User: The target is a PRELI/MSF1 domain-containing protein from Rhabditida.

Target sequence: MRLWESPSHVFPYSFEQVAAAFWDRYPNSKAQHILSEDVIERRIEGDQIITKKLIVKKGATFMKSVPRWMSKLANIQVVPTLEESIYDRETRTLTTYTRNISCISMVNVHERCVYKPNESRWGESGIIPEQRTNLERAVWVDVNYGRINSLIERFLVMSFRKSVKKTVIGLTEKLEEKLVI

Starting binder: MSIFEKLLREVDKAKAEAKRLGRPVKKKIPVEKKKPKYSEADRKKAERLIRSGEYGSSLKELWERLQRRAR

Computed backbone of the complex, before any changes:
Amino acid sequence: MRLWESPSHVFPYSFEQVAAAFWDRYPNSKAQHILSEDVIERRIEGDQIITKKLIVKKGATFMKSVPRWMSKLANIQVVPTLEESIYDRETRTLTTYTRNISCISMVNVHERCVYKPNESRWGESGIIPEQRTNLERAVWVDVNYGRINSLIERFLVMSFRKSVKKTVIGLTEKLEEKLVI
Amino acid sequence: MSIFEKLLREVDKAKAEAKRLGRPVKKKIPVEKKKPKYSEADRKKAERLIRSGEYGSSLKELWERLQRRAR
Repeated sequence: MRLWESPSHVFPYSFEQVAAAFWDRYPNSKAQHILSEDVIERRIEGDQIITKKLIVKKGATFMKSVPRWMSKLANIQVVPTLEESIYDRETRTLTTYTRNISCISMVNVHERCVYKPNESRWGESGIIPEQRTNLERAVWVDVNYGRINSLIERFLVMSFRKSVKKTVIGLTEKLEEKLVI
Repeated sequence: MSIFEKLLREVDKAKAEAKRLGRPVKKKIPVEKKKPKYSEADRKKAERLIRSGEYGSSLKELWERLQRRAR
């Protein structure tokens, strides 16, 4: 099992703006691999809005560079994923947890994203929050394929690192759309 | 009104009710069922996982267990 954590990303938008854009993030030009997004459950607990979604993704986008010896993974046409998001109004955080729900005997990918207000040092001294939002992303990759699990895990992490940049651009696109009006 | 704004109003309502009752309120929001475009079986699997104690009740708890094992 292998952990990867992205460098922090900063959006030049308030936390509430980023959270609103998150819920409407699909479709966007960088998310053509998203085939469907279905809300399965939504509930409110205190200051928390908890949403569970089924998101179906193209497998080929994920696996385009798969070596031939990983043929079982290369034949995956779709990847259904379960996403749980927790928006907390009191703590001003949005936390998302994502995992695949198919092929779990061979591959498990667990992702966590945390969105929270940026603690700006140049304008902060504790008086007025800056209109910036941090995104922290982490992923666990756990492969049970055979003798080469660690090699496959490294390959999948590298593929995931490339896709993260597109995800950030896509969310930024939605933020810009909402603020034009 | 955006879905975000609607959900924040529901939070306000739930907090007002909790204050009046003197206890926490947990509220499910109705979700419009759509025909799945790609797999009814995968949707049913996701719903079953949500109801199960291992994966479906909390992906947060699953993540926290993964982190503890890594220590």

Expert: All structures and changes in binding described here are computed, not measured.

User: What do the binder mutations L7→E and K34→R do?

Expert: Predicted binding stays about the same, so neither is kept. In the first helix, L7 rests against target W23, R42 and I49. Glutamate loses I49 but forms a salt bridge with R42, possibly an even trade. Loop position 34 only grazes the target either way.

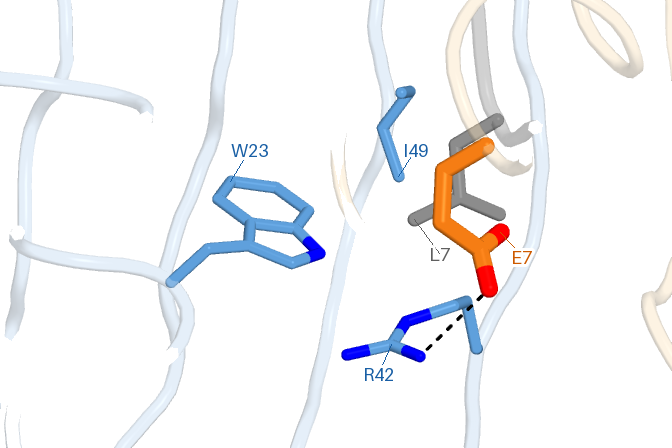
L7→E beside target W23, R42 and I49, with the old side chain gray, the new one orange and target residues blue. Dashes in these pictures mark polar contacts in a single prediction; some don't hold up in repeat predictions, and the text doesn't count them.

User: What about F4→L, V11→L and Y55→F?

Expert: This variant is predicted to bind more tightly and becomes the working design. In the first helix, L4 keeps target A20, W23 and Y87 while releasing A19, and L11 keeps target I44 and R89 while exchanging I49 for D47. Loop residue Y55 only brushed target R99, whereas phenylalanine packs against R99 and I101. The nonpolar fit may be better, but no single mutation can be credited.

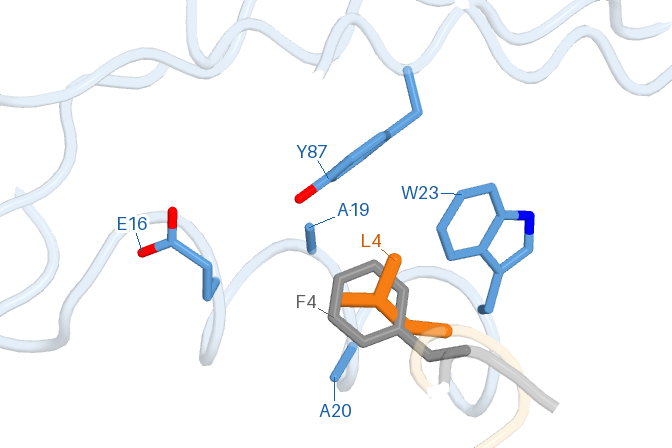
F4→L with target A19, A20, W23 and Y87.

User: And I3→S with L62→Q?

Expert: The prediction is essentially level, and both are dropped. S3 gives up packing on target W23 for a hydrogen bond to D24. In the third helix, Q62 exchanges packing on target H110 for a hydrogen bond to R99. The polar contacts may roughly repay the lost nonpolar ones.

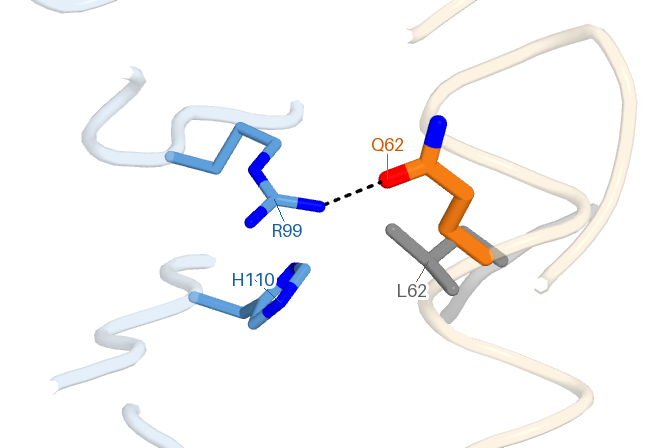
L62→Q with target R99 and H110.

User: How do D42→E, E54→L and F55→Y fare?

Expert: They leave predicted binding about where it was and are not adopted. In the second helix, E42 touches target P80 as aspartate did, while L54 finds no lasting contact. Y55 loses target I101 but hydrogen-bonds to R99, suggesting that either ring is acceptable in this loop.

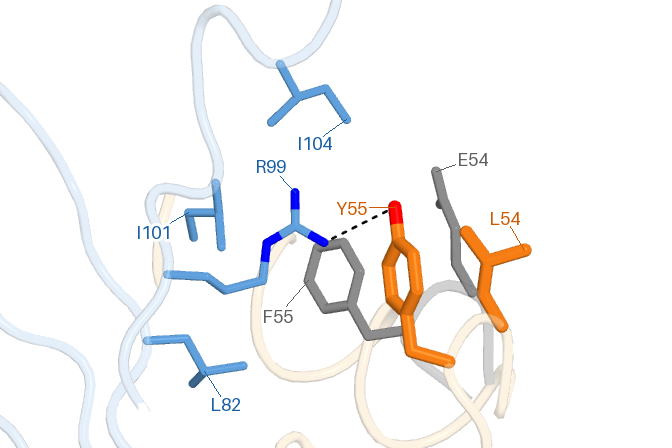
F55→Y and E54→L with target L82, R99, I101 and I104.

User: Suppose F55→Y comes with D42→I.

Expert: Again there is no clear predicted change, so the working design stands. I42 lies against target P80, and Y55 packs on target R99 without I101. Replacing the charge at 42 with a branched hydrophobic side chain brings no evident benefit in this pairing.

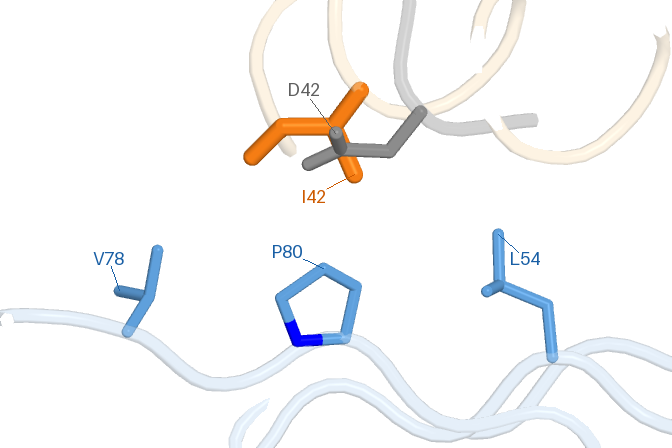
D42→I with target L54, V78 and P80.

User: What happens with K26→R and A46→D?

Expert: The variant is predicted to bind about equally well and is set aside. Strand position 26 stays at the fringe of target I44 and E45. In the second helix, D46 reaches target L54, P80 and I101, while binder D42 loses P80. Placing a charge among nonpolar residues may cancel the value of the closer packing.

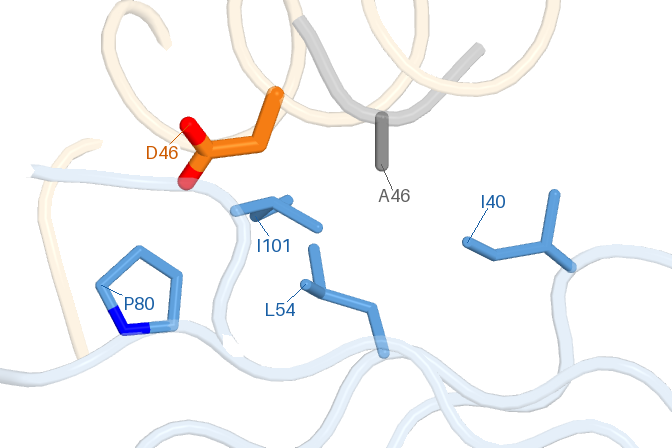
A46→D with target I40, L54, P80 and I101.

User: What about V25→I and I50→H?

Expert: These are predicted to impair binding and are discarded. Loop residue V25 packs on target G46 and shares a backbone hydrogen bond with it, and isoleucine loses both interactions. In the second helix, I50 sits against target I40, K52 and L82. Histidine hydrogen-bonds to target E41 and K52 but leaves I40 and L82. Losing that hydrophobic packing, the backbone bond, or both could explain the decline.

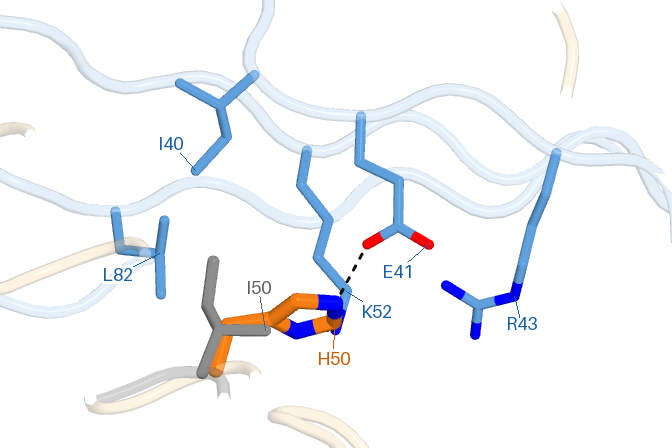
I50→H with target I40, E41, K52 and L82.

User: And L7→I with K15→N?

Expert: The variant comes out behind in the prediction, so neither stays. I7 keeps target R42 and I49 but loses W23. Further along the first helix, N15 replaces a salt bridge to target D47 with a hydrogen bond. E7 kept W23 and was tolerated, so that contact may matter, though the lost charge pair is just as plausible a cause.

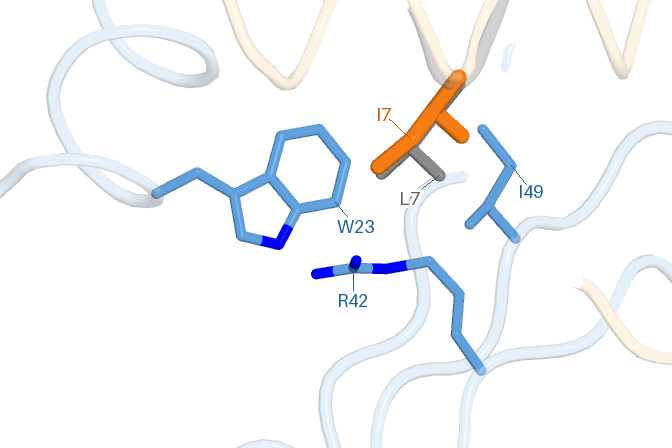
L7→I with target W23, R42 and I49.

User: Do L8→V and E54→P change anything?

Expert: Predicted binding hardly moves, and they are left out. V8 in the first helix settles against target Y87 and R89, and P54 against target I104, where the old residues made only glancing contact. Binder V31 and D42 meanwhile lose target I40 and P80, respectively, which may offset the gains.

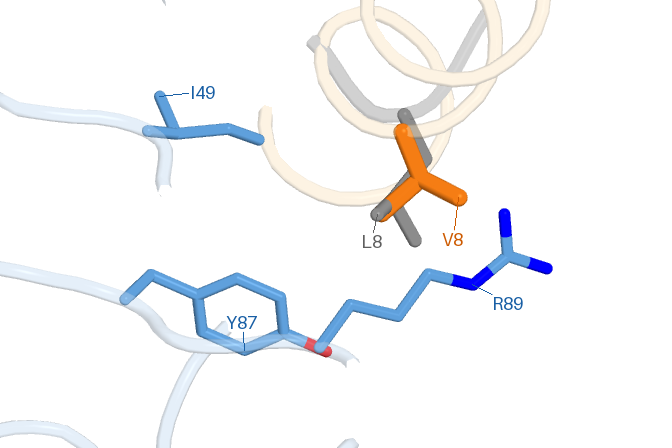
L8→V with target I49, Y87 and R89.

User: How about A14→E, V25→L and K26→R?

Expert: This is a poorer predicted binder, and the working design is unchanged. A14 in the first helix packs on target I44, which glutamate scarcely reaches. L25 preserves the backbone bond to target G46 and adds packing on I44, while R26 remains peripheral. Putting a charge beside hydrophobic I44 is a reasonable suspect, but it is not isolated here.

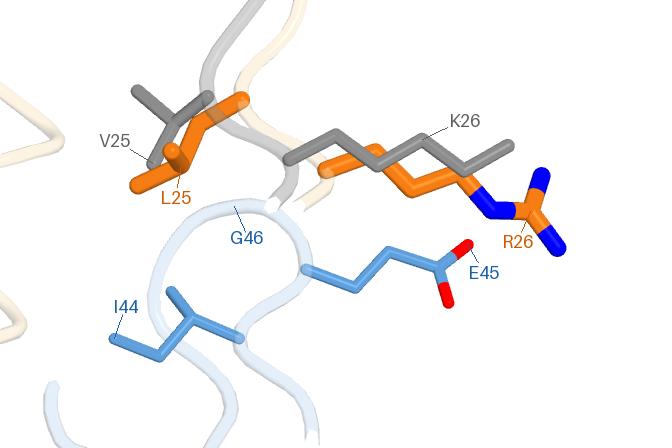
V25→L and K26→R with target I44, E45 and G46.

User: What do L7→F, K15→L and K45→R give?

Expert: The variant is predicted to bind more weakly and is not retained. F7 keeps target W23, R42 and I49. In the second helix, R45 keeps the hydrogen bond to target I101's backbone and adds packing there. L15, however, cannot form the salt bridge to target D47. Both replacements of K15 accompany a decline, which points toward that charge pair, although both variants also alter position 7.

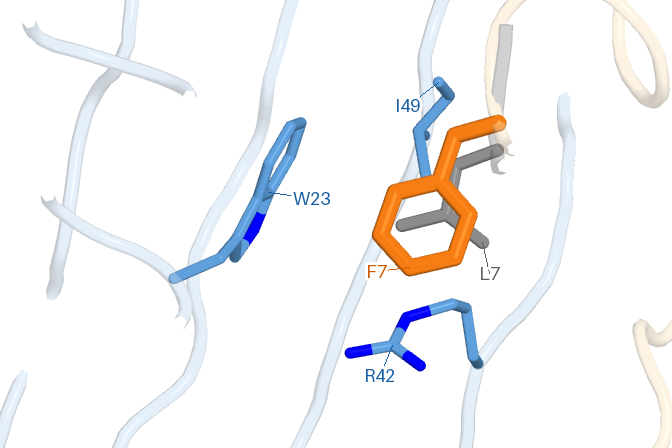
L7→F with target W23, R42 and I49.

User: And L49→M with L66→V?

Expert: They make no real difference to the prediction and are passed over. M49 in the second helix still meets target I101, and V66 in the third still meets target M1, H110 and W140. Both sites seem to accept some variation in hydrophobic shape.

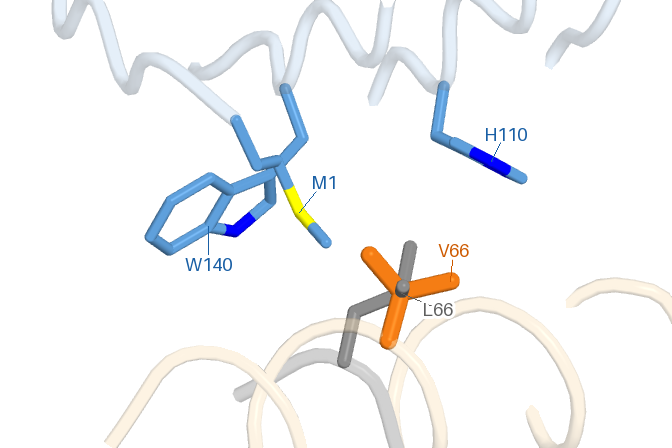
L66→V with target M1, H110 and W140.

User: What about D42→L and R43→H?

Expert: The pair is predicted to improve binding and joins the working design. L42 extends from target P80 to V56. H43 gives up a hydrogen bond to target V39's backbone and packs against D38 and I40. Binder Y38 also gains target V56 and V78. The second helix may fit this largely nonpolar surface better. Since isoleucine at 42 brought no gain in its variant, removing that charge is probably not the whole explanation.

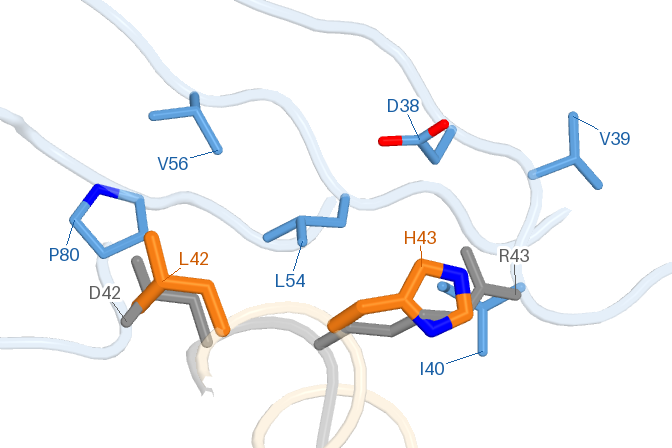
R43→H and D42→L with target D38, V39, I40, V56 and P80.

User: How do F55→E and A70→Q compare?

Expert: They come out about even in the prediction and are not kept. E55 loses the ring's packing on target L82, R99 and I101, while Q70, late in the third helix, still touches target W140. The contacts do not explain why losing the ring costs so little.

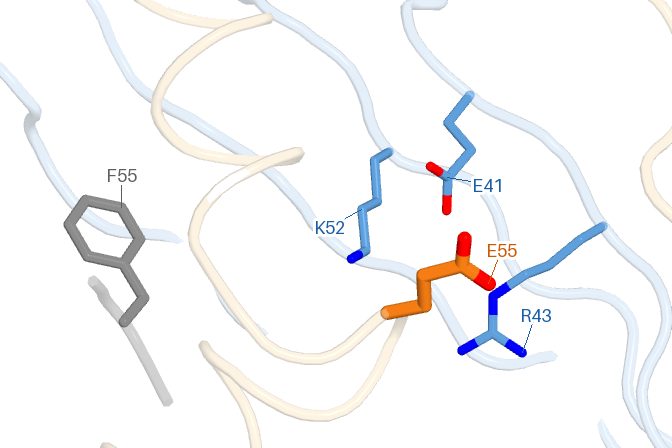
F55→E, with the old binder laid onto the new pose, and target E41, R43 and K52.

User: And K28→E with L62→T?

Expert: Predicted binding is much the same, so the working design stands. Strand position 28 only skims target R42 and R43, and reversing its charge creates no salt bridge. The shorter T62 draws away from target R99 and H110. Together with the glutamine variant, this suggests that leucine at 62 is dispensable.

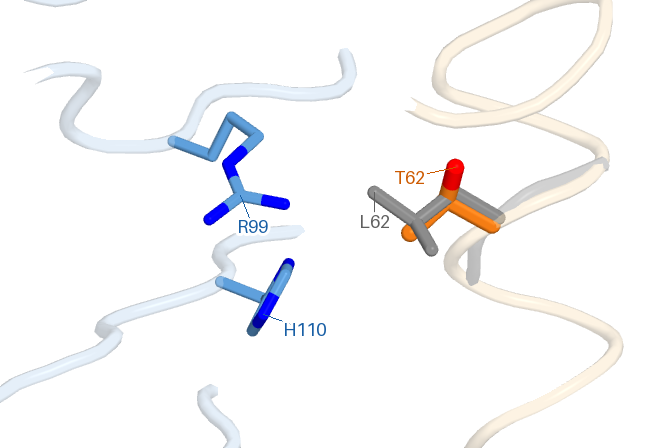
L62→T with target R99 and H110.

User: What happens with I50→F and L66→I?

Expert: The variant comes out ahead in the prediction, and both mutations are carried forward. F50 meets target I40, K52 and L82, as isoleucine did, and its larger ring may cover them more fully without histidine's polarity. I66 keeps target M1 and H110 and picks up W140, to which binder Q67 now hydrogen-bonds. Either site could supply the gain.

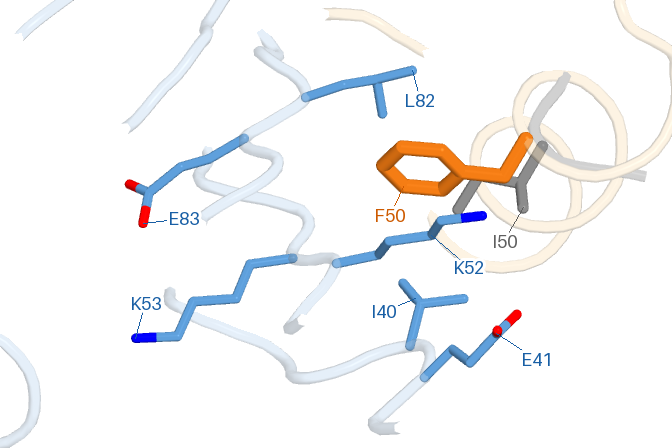
I50→F with target I40, K52 and L82.

User: What about L4→F and L8→F?

Expert: The variant is predicted to bind worse, and both leucines stay. F4 keeps target E16, A20 and W23 but loses Y87, while F8 presses on target W23, I49 and Y87. Two bulky rings a helical turn apart may compete for the same surface, though the contacts alone do not establish that.

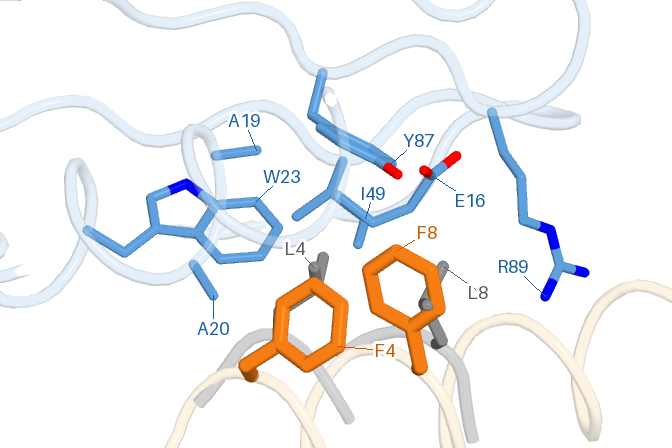
L4→F and L8→F with target E16, A20, W23, I49 and Y87.

User: And K60→F with R71→N?

Expert: These are predicted to impair binding and are left out. In the third helix, K60 lies along target I86 and Y97, whereas phenylalanine retains only Y97. Terminal position 71 has no stable contact either way, so the likelier cause is that a rigid ring fits less well than lysine's flexible chain.

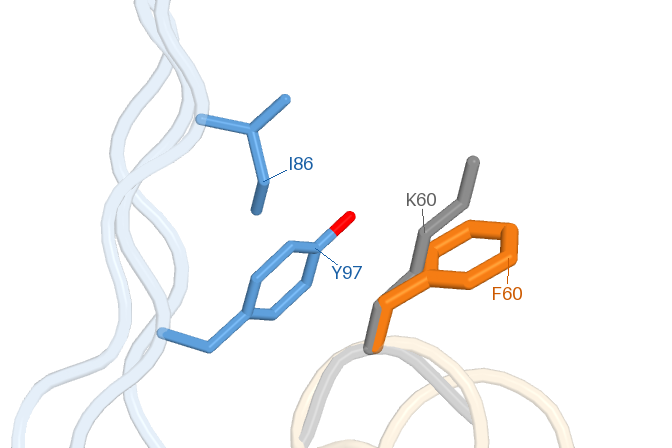
K60→F with target I86 and Y97.

User: Which design is best overall?

Expert: The working design carrying F4→L, V11→L, D42→L, R43→H, I50→F, Y55→F and L66→I. It is predicted to bind far better than the start, and its interface is modelled with confidence.

Final binder: MSILEKLLRELDKAKAEAKRLGRPVKKKIPVEKKKPKYSEALHKKAERLFRSGEFGSSLKELWERIQRRAR

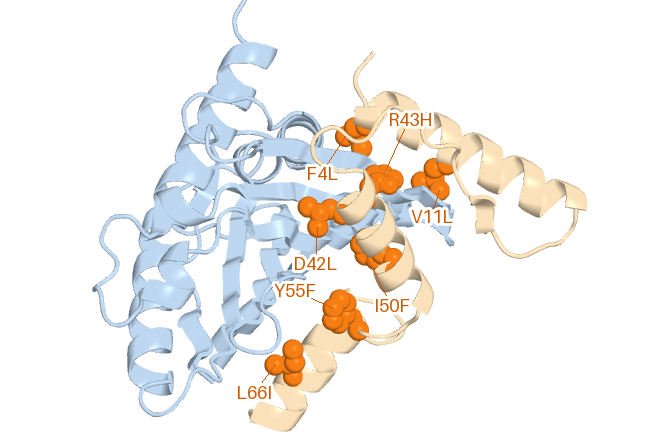
The whole final complex, with the target pale blue, the binder pale orange and side chains that differ from the start as orange spheres.

User: What does this target want from a binder?

Expert: The predictions favor hydrophobic packing from all three helices, though the mutations come in groups and individual roles are inferred. The first helix suits leucines at 4, 7 and 11 against target W23, Y87, I49 and I44, a small A14, and K15 paired with target D47. Binder V25, K27 and I29 make backbone hydrogen bonds to target G46, I44 and R42.

The second helix suits L42 on target P80, H43 on D38 and I40, and F50 on I40, K52 and L82. In the third, I66 meets target W140, and flexible K60 spans target I86 and Y97. Binder L59 and W63 pack broadly around target Y97, although neither is varied. Binder positions 54, 55 and 62 appear tolerant.

The predictions argue against losing the positive charge at 15, placing a charge at 14 or a polar ring at 50, pairing bulky rings at 4 and 8, or putting a ring at 60.